# A minibinder against the strand-and-loop face of a VOC family protein

The binder covered a patch of β-strands on a VOC family protein from Bacteroidota. Loops carrying charged side chains bordered the patch, and a short helical stretch contributed a phenylalanine. All structures and binding effects described here were computed, and none was measured.

Target sequence: MNLNHLNLTVPNVSTARSFFEKHFNFKCIDVKGDNLLVVLNDSNGFIFTLMSETFNKNGVSTYPQNFHFGFILNSKDEVNNLYKQLKEDGIHLEHEPSKIRNSFGFYFYFDNLFIEIGHYMTE

Starting binder, 92 residues: SAEEMVEAAALLDEFPEEFADVAERYGAAYPRLVGTIKAAAARGTFDITLTPEEREALDAMIDAGARIMASPDSSNKKFDRLIEILIKIQQQ

Predicted complex (target, then binder):
């Protein structure tokens, strides 16, 4: 059994698509409606669907406190390089990557999404 | 727009299977909602007033649309367009 897909609402589908394609190597495989929904996948076939918050009757996408998802990178250098890349692209980054126990990484917001970037270090 | 209401009215009949669960679960409210949309199209207006029960059926149609459109192996431009218009109706 594998986690196959994740469906998230975002305030702007096209800007979120561009963000995940540029920084996280996703590929858009379908565009549905006018700025309503896109289907992305990664190189492993994981499906990441971004949909407009206009599908929600309240119109606003607010996730519970501490809701997040994460990307695990192969090295501390890759974590630092992604941090620099996001900073150069104007993403708001409050904290530089740091070590917490056996993990090295950082968190940030893109739109309404709280995202973890990390590297699990071996002891 | 009034043109979008005419479009929605025409498209509603093309997707009976996609909305079968909504039709079953919401009883008379579903055909009443469909009739309200078609009547508005015939009058040339986008402005409609829905009863609470009709609004619930509309919300359910949009939820069904979200699940169908999120499917990676599903693509139908007419269906996507219908859902887009239903969202506009919900948000007025």
């Amino acid at each position: 059994m594998n986690l196959n897909h994740l469906n998230l609402t975002v305030p702007n589908v096209s800007t979120a698509r561009s963000f995940f394609e540029k920084h996280f190597n996703f590929k858009c495989i379908d565009v549905k409606g006018d700025n309503l929904l896109v289907v992305l996948n990664d190189s492993n076939g994981f499906i990441f669907t971004l949909m407009s918050e206009t599908f929600n009757k309240n119109g606003v996408s607010t996730y519970p406190q501490n809701f997040h998802f994460g990307f695990i990178l192969n090295s501390k250098d890759e974590v630092n390089n992604l941090y620099k890349q996001l900073k150069e692209d104007g993403i708001h980054l409050e904290h530089e990557p740091s070590k917490i126990r056996n993990s090295f990484g950082f968190y940030f917001y893109f739109d309404n999404l709280f995202i973890e970037i990390g590297h699990y270090m071996t002891e | 727009s009034a043109e979008e209401m005419v479009e929605a009215a025409a498209l509603l009949d093309e997707f009976p299977e996609e909305f079968a669960d909504v039709a079953e679960r919401y009883g008379a409210a579903y055909p009443r909602l469909v009739g309200t949309i078609k009547a508005a199209a015939a009058r040339g207006t986008f402005d409609i007033t829905l009863t609470p029960e009709e609004r619930e059926a509309l919300d359910a149609m949009i939820d069904a649309g979200a699940r169908i459109m999120a499917s990676p192996d599903s693509s139908n431009k007419k269906f996507d367009r219908l859902i887009e218009i239903l969202i506009k109706i919900q948000q007025q």

At the start, Ile62, Ala66 and Met69 of binder helix 4 gathered around target Phe55, together with Ile83 and Ile87 of helix 5. The backbone of binder residues 69, 71 and 74 hydrogen-bonded to target Lys32. Each design below was made from the best design so far, and all substitutions were in the binder.

## The rim around target Phe55

Summary for p.Gly44Arg/p.Gln90Arg: a predicted improvement. Binder loop position 44 had no lasting contact with the target before or after. In helix 5, Gln90 had rested against target Lys57, whereas Arg90 hydrogen-bonded to the backbone of target Thr54 and Phe55. Arginine's long reach and hydrogen-bond donors suit exposed carbonyls, making it the likelier contributor, though it was not tested alone. Both substitutions were carried forward.

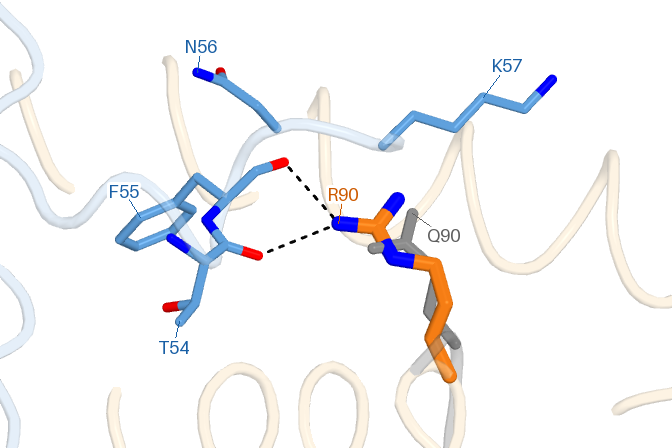
Close-up of p.Gln90Arg beside target Thr54, Phe55, Asn56 and Lys57, with the old side chain gray, the new one orange and target residues blue. The close-ups each come from a single predicted structure, whose polar contacts are dashed; only those that persist from model to model count as bonds in the text.

The p.Met69Leu/p.Ile87Leu design was compared with the best design so far, and its predicted binding was about equivalent. Binder Leu69 preserved the backbone bond to target Lys32 and the packing against Lys32, Leu36 and Phe55. Binder Leu87 still met target Leu36 and Phe55 but no longer Thr54. These similar hydrophobic side chains seemed to do much the same job, and neither was kept.

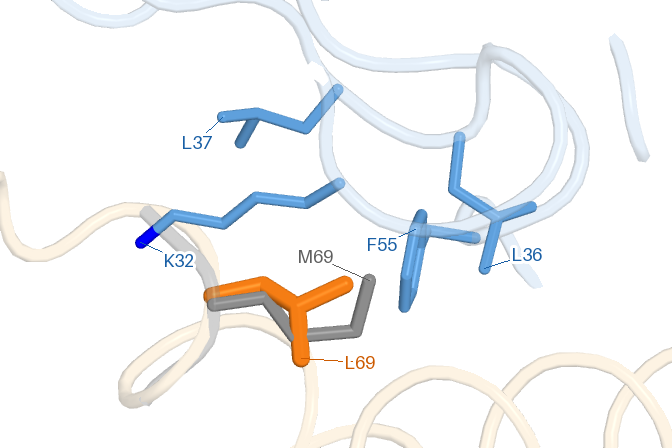
Position of p.Met69Leu among target Lys32, Leu36, Leu37 and Phe55.

Consider p.Ala66Val/p.Arg90His, which greatly worsened predicted binding. Binder Val66 touched target Phe55 but had lost Met51. The shorter His90 lay against target Lys57 without arginine's backbone bonds. Binder Asp63 gained a salt bridge to Lys57, but binder Ile62, Met69 and Ser71 lost their links to target Phe55, Leu36 and Lys32, respectively. Such scattered losses suggested that the binder had shifted.

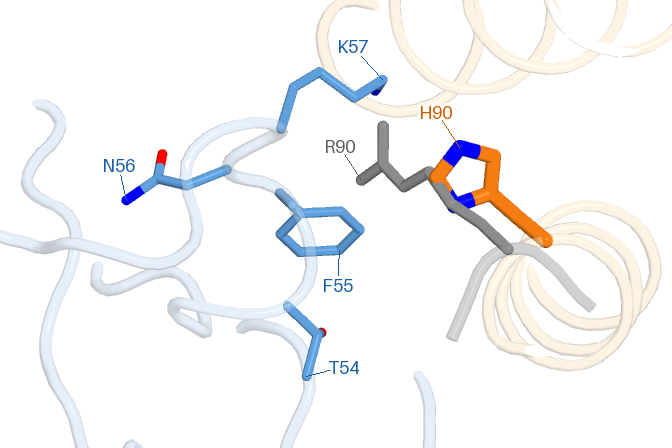
View of p.Arg90His with target Thr54, Phe55 and Lys57.

Summary for p.Ile62Met/p.Arg90Phe: a predicted setback. Binder Met62 packed against target Phe55 as isoleucine had. Phe90 only grazed target Lys57, and binder Met69 came away from target Leu36. A phenyl ring cannot donate the hydrogen bonds that arginine had made, which plausibly explained the decline.

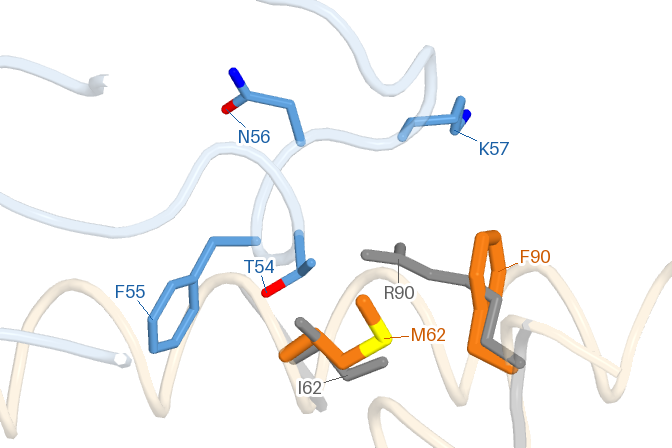
Close-up of p.Ile62Met/p.Arg90Phe near target Thr54, Phe55 and Lys57.

When p.Pro72Ile/p.Arg90Ile was set against the best design so far, its modelled binding was worse. In the binder loop, Ile72 retained proline's contact with target Ile47, but Ile90 found no stable partner. The salt bridge from binder Asp59 to target Lys57 disappeared, as did the contact of binder Ala66 with target Met51. Again, a nonpolar residue seemed a poor match for the target's exposed backbone.

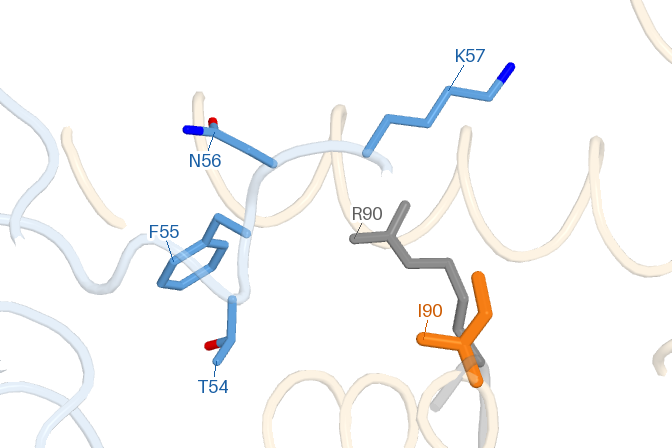
Position of p.Arg90Ile beside target Thr54 through Lys57.

## Binder helices 4 and 5 across the patch

Consider p.Asp59Leu/p.Ala66Val, for which much weaker binding was predicted. In helix 4, Leu59 gave up aspartate's packing and salt bridge with target Lys57. Val66 still touched target Met51 and Phe55, yet binder Ile62 and Ile83 left Phe55, and binder Met69 left target Leu36. The branched valine may have propped the surfaces apart, although the lost charge could also have mattered.

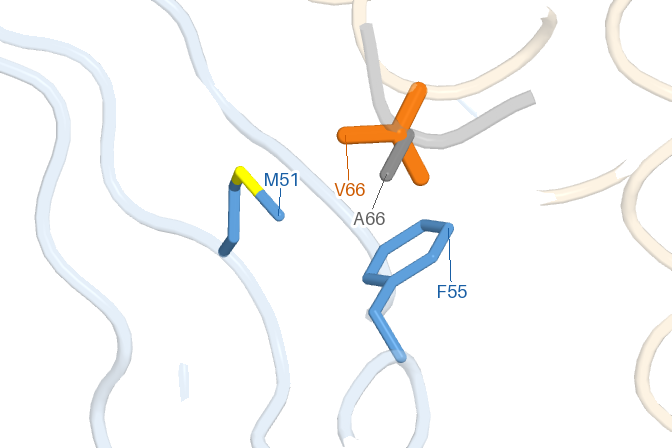
View of p.Ala66Val against target Met51 and Phe55.

Summary for p.Asp47Arg/p.Asp63Gln/p.Lys77Arg/p.Ile83Met: a computed improvement. Binder Asp63 had only brushed target Phe55, while Gln63, longer and able to donate, hydrogen-bonded to its backbone. Binder Lys77 had lacked a regular partner, but Arg77 formed a salt bridge with target Asp30 and bonded to the backbone of target Val31. Binder Met83 maintained the packing on Phe55, and binder loop position 47 remained unengaged.

Elsewhere, binder Glu56 replaced Asp59 as the salt-bridge partner of target Lys57. Binder Glu84 exchanged an unfavorable closeness to the like charge of target Asp34 for a hydrogen bond to that residue's backbone. The credit could not be divided, and all four substitutions were carried forward.

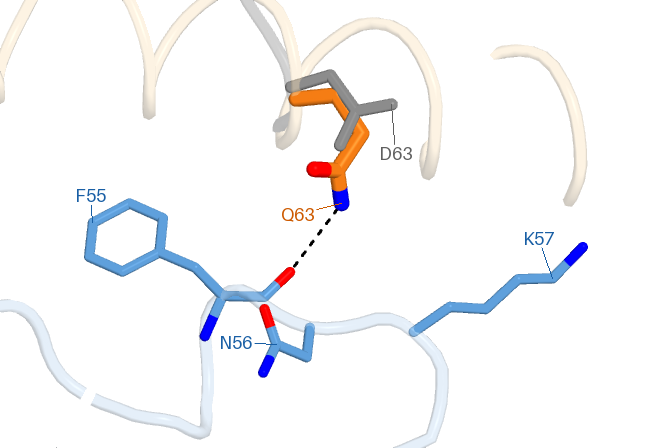
Close-up of p.Asp63Gln with target Phe55, Asn56 and Lys57.

The p.Pro72Phe/p.Arg90Asp design was judged worse in predicted binding than the best design so far. Binder Phe72 lost the contact with target Ile47. Arg90 had by now been bonding to the backbone of target Thr54, Phe55 and Asn56, and Asp90 held none of them. A short, negative side chain is ill suited to carbonyl oxygens, though either loss could have contributed.

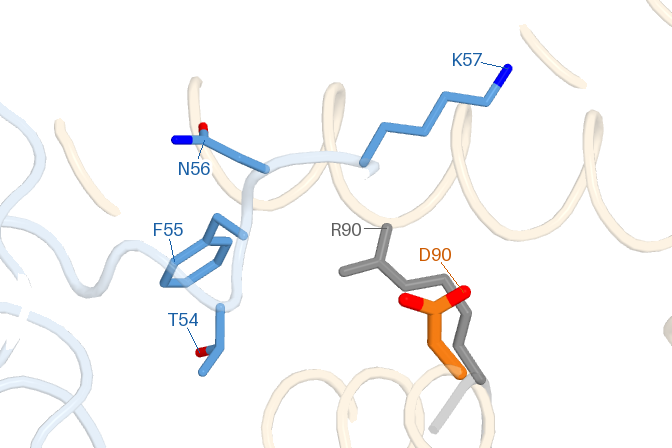
Position of p.Arg90Asp next to target Thr54, Phe55 and Asn56.

Consider p.Glu56Lys/p.Ala70Gly, which was expected to weaken binding. Reversing the charge at binder position 56 removed its salt bridge to target Lys57, although binder Asp59 resumed that role. Ala70 had packed against target Asn7, whereas Gly70 merely skimmed target Asn7, Leu37 and Thr49. Binder Ala66 also lost target Met51. Glycine may have left a gap or loosened the end of helix 4.

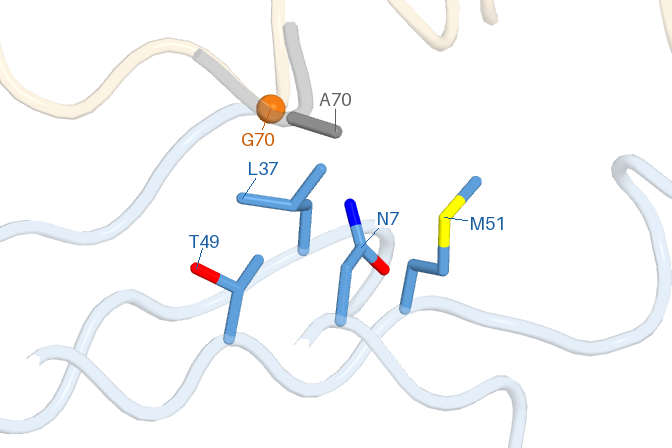
View of p.Ala70Gly over target Asn7, Leu37, Thr49 and Met51.

Summary for p.Gln63Ser/p.Ala66Ile/p.Met69Leu/p.Glu84Asp: a large predicted setback. The shorter Ser63 and Asp84 lost the backbone bonds to target Phe55 and Asp34, respectively, and Asp84 scarcely reached target Leu36. Ile66 kept alanine's partners, while Leu69 held target Lys32 and Phe55 but shed Leu36 and Leu37. Binder Pro72 and Met83 lost their packing too. Binder Asp59 took over target Lys57 from Glu56, and binder Asp80 engaged target Gly33, without making up the difference. Leu69 had been tolerated earlier, so crowding at 66 and the shortened polar residues were likelier causes.

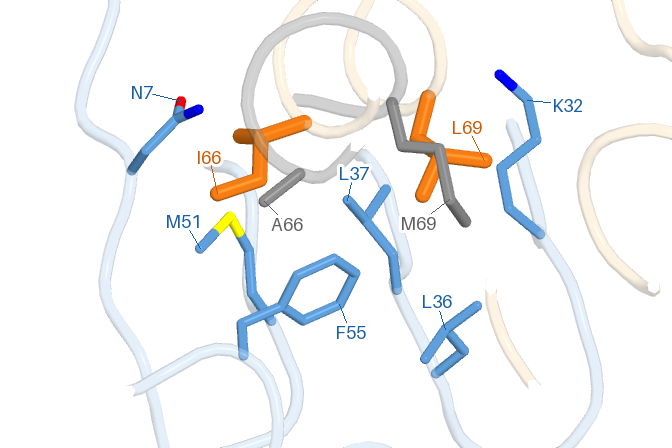
Close-up of p.Ala66Ile/p.Met69Leu among target Lys32, Leu36, Leu37, Met51 and Phe55.

## Around the target's Lys32–Asp34 loop

The p.Ala66Leu/p.Met69Ala/p.Ser71Glu/p.Asp80Tyr design had far worse predicted binding than the best design so far. It could not be placed reliably on the target, so its contacts were unknown. Previously, binder Ala66 had sat against target Met51 and Phe55, and binder Met69, Ser71 and Asp80 had all engaged target Lys32. Adding bulk at 66 and 80 while hollowing out 69 may have spoiled the fit.

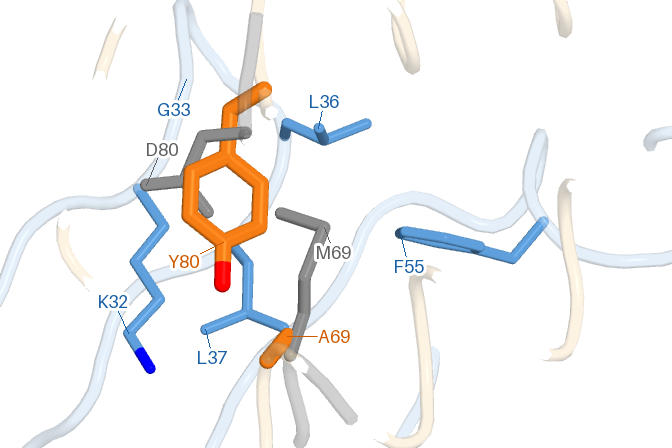
Positions of p.Met69Ala/p.Asp80Tyr relative to target Lys32, Gly33, Leu36 and Phe55.

Consider p.Ala66Ile/p.Glu84Asp, which sharply reduced computed binding. Binder Asp84, a methylene shorter than glutamate, packed on target Leu36 but missed the backbone of target Asp34. Ile66 still met target Met51 and Phe55, but binder Gln63 lost its bond to Phe55 and binder Pro72 left target Ile47. As with valine, the damage appeared away from position 66, consistent with a larger residue displacing the helix.

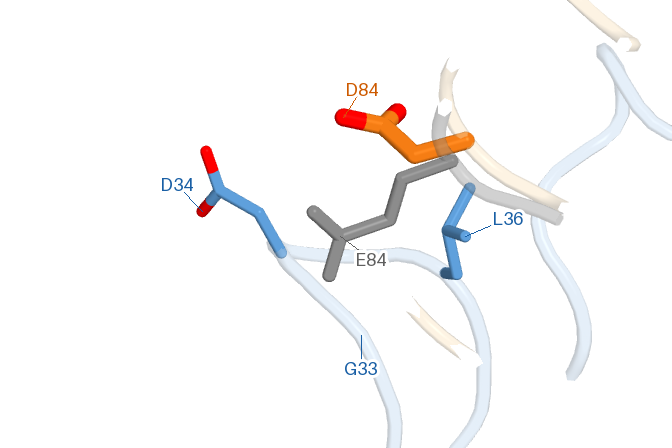
View of p.Glu84Asp beside target Gly33, Asp34 and Leu36.

Summary for p.Arg77Glu/p.Asp80Gln/p.Met83Trp/p.Glu84Tyr: a severe predicted setback. No trustworthy binding arrangement emerged. These helix 5 positions had engaged target Asp30, Val31, Lys32, Asp34, Leu36 and Phe55. Glu77 might have repelled Asp30, and the rings at 83 and 84 might have been too bulky, but neither idea could be checked from contacts.

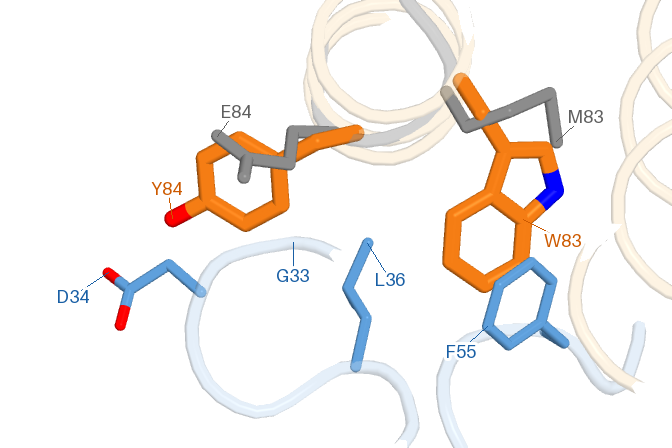
Close-up of p.Met83Trp/p.Glu84Tyr near target Asp34, Leu36 and Phe55, with the variant laid onto the earlier design's pose.

Against the best design so far, p.Gln63Phe/p.Ala70Ser/p.Arg77Val/p.Glu84Lys was predicted to bind less well. Binder Ser70 gained a hydrogen bond to target Asn7, and Lys84 formed a salt bridge with target Asp34 in place of glutamate's contacts. However, the nonpolar Phe63 and Val77 lost their hold on the target. Binder Ala66, Pro72 and Met83 also parted from target Met51, Ile47 and Phe55, respectively. The new polar contacts apparently could not offset these losses.

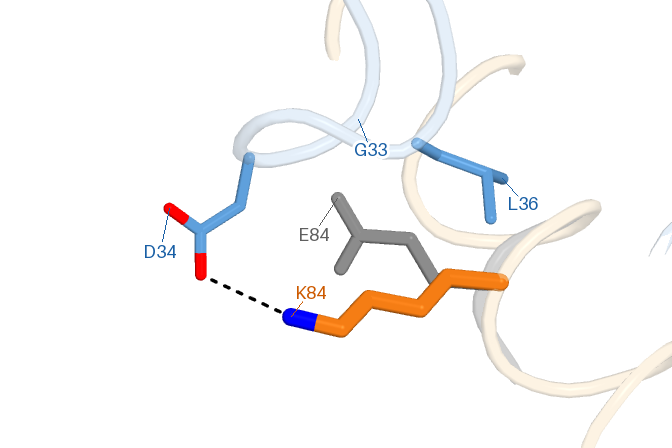
Position of p.Glu84Lys next to target Gly33, Asp34 and Leu36.

Consider p.Ala66Val/p.Asp80Glu, whose modelled binding was much worse. Binder Glu80 stayed against target Lys32 and added a bond to the backbone of target Gly33, while Val66 kept target Met51 and Phe55. Yet binder Gln63, Pro72 and Ile87 lost target Phe55, Ile47 and Leu36, respectively. With no loss evident at position 80, suspicion again fell on the enlarged residue at 66.

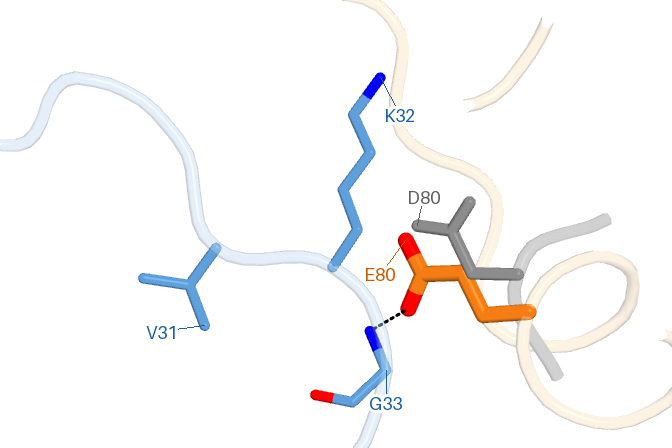
View of p.Asp80Glu with target Val31, Lys32 and Gly33.

Summary for p.Met69Val/p.Ser71Gln: a predicted improvement. Both binder positions retained their backbone hydrogen bonds to target Lys32. The smaller Val69 packed against target Lys32, Leu37 and Phe55 but released Leu36, as did binder Ile87. Binder Pro72 gained target Val39. The loop may have settled closer to the strands, but the contacts did not clearly explain the gain. Both substitutions were kept.

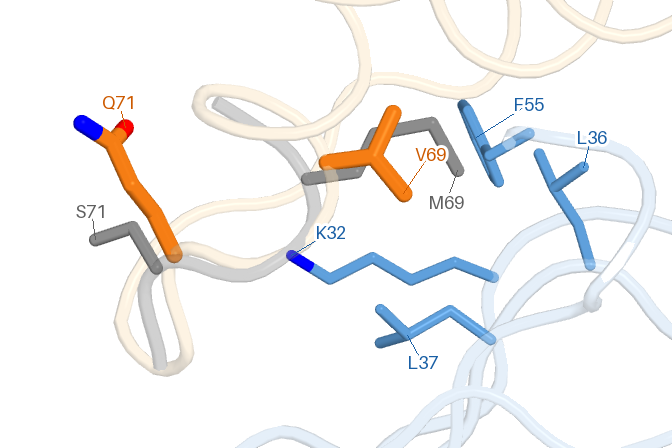
Close-up of p.Met69Val/p.Ser71Gln among target Lys32, Leu36, Leu37 and Phe55.

## The whole interface

The best design overall was p.Gly44Arg/p.Asp47Arg/p.Asp63Gln/p.Met69Val/p.Ser71Gln/p.Lys77Arg/p.Ile83Met/p.Gln90Arg. It had a confidently modelled interface and far better predicted binding than the starting binder.

Final sequence: SAEEMVEAAALLDEFPEEFADVAERYGAAYPRLVGTIKAAAARRTFRITLTPEEREALDAMIQAGARIVAQPDSSNRKFDRLMEILIKIRQQ

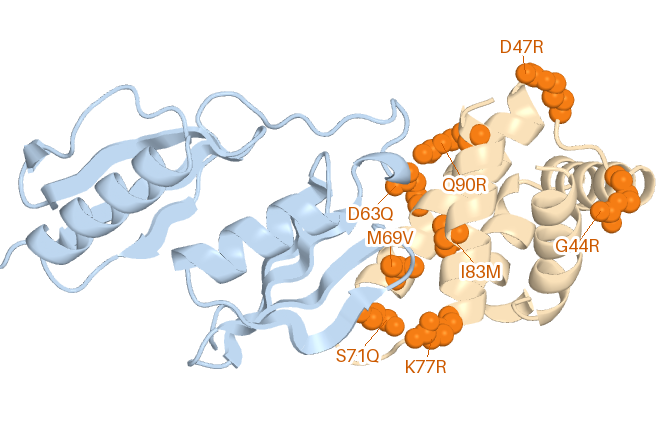
The whole final complex, with the target pale blue, the binder pale orange and side chains that differ from the start as orange spheres.

For this target, the predictions favored a close hydrophobic fit around its Phe55, supplied by binder Ile62, Ala66, Val69, Met83 and Ile87. Position 66 appeared to need a small side chain. Every design with valine, isoleucine or leucine there was predicted to be far worse, though each also carried other substitutions. Position 69 accommodated methionine, leucine or valine.

At the rim, the predictions favored long polar side chains that reached the target's backbone: binder Arg90 to Thr54, Phe55 and Asn56, Gln63 to Phe55, and Glu84 to Asp34. The binder's own backbone at 69, 71 and 74 held target Lys32, while binder Pro72 covered target Val39 and Ile47. Salt bridges seemed less dependable, since those from binder Glu56 and Arg77 were not among the final contacts.

The modelling argued against adding bulk at 66, replacing Arg90, and shortening the residues at 63 or 84 or making them aromatic. New polar contacts did not rescue predicted binding in designs that lost the surrounding packing.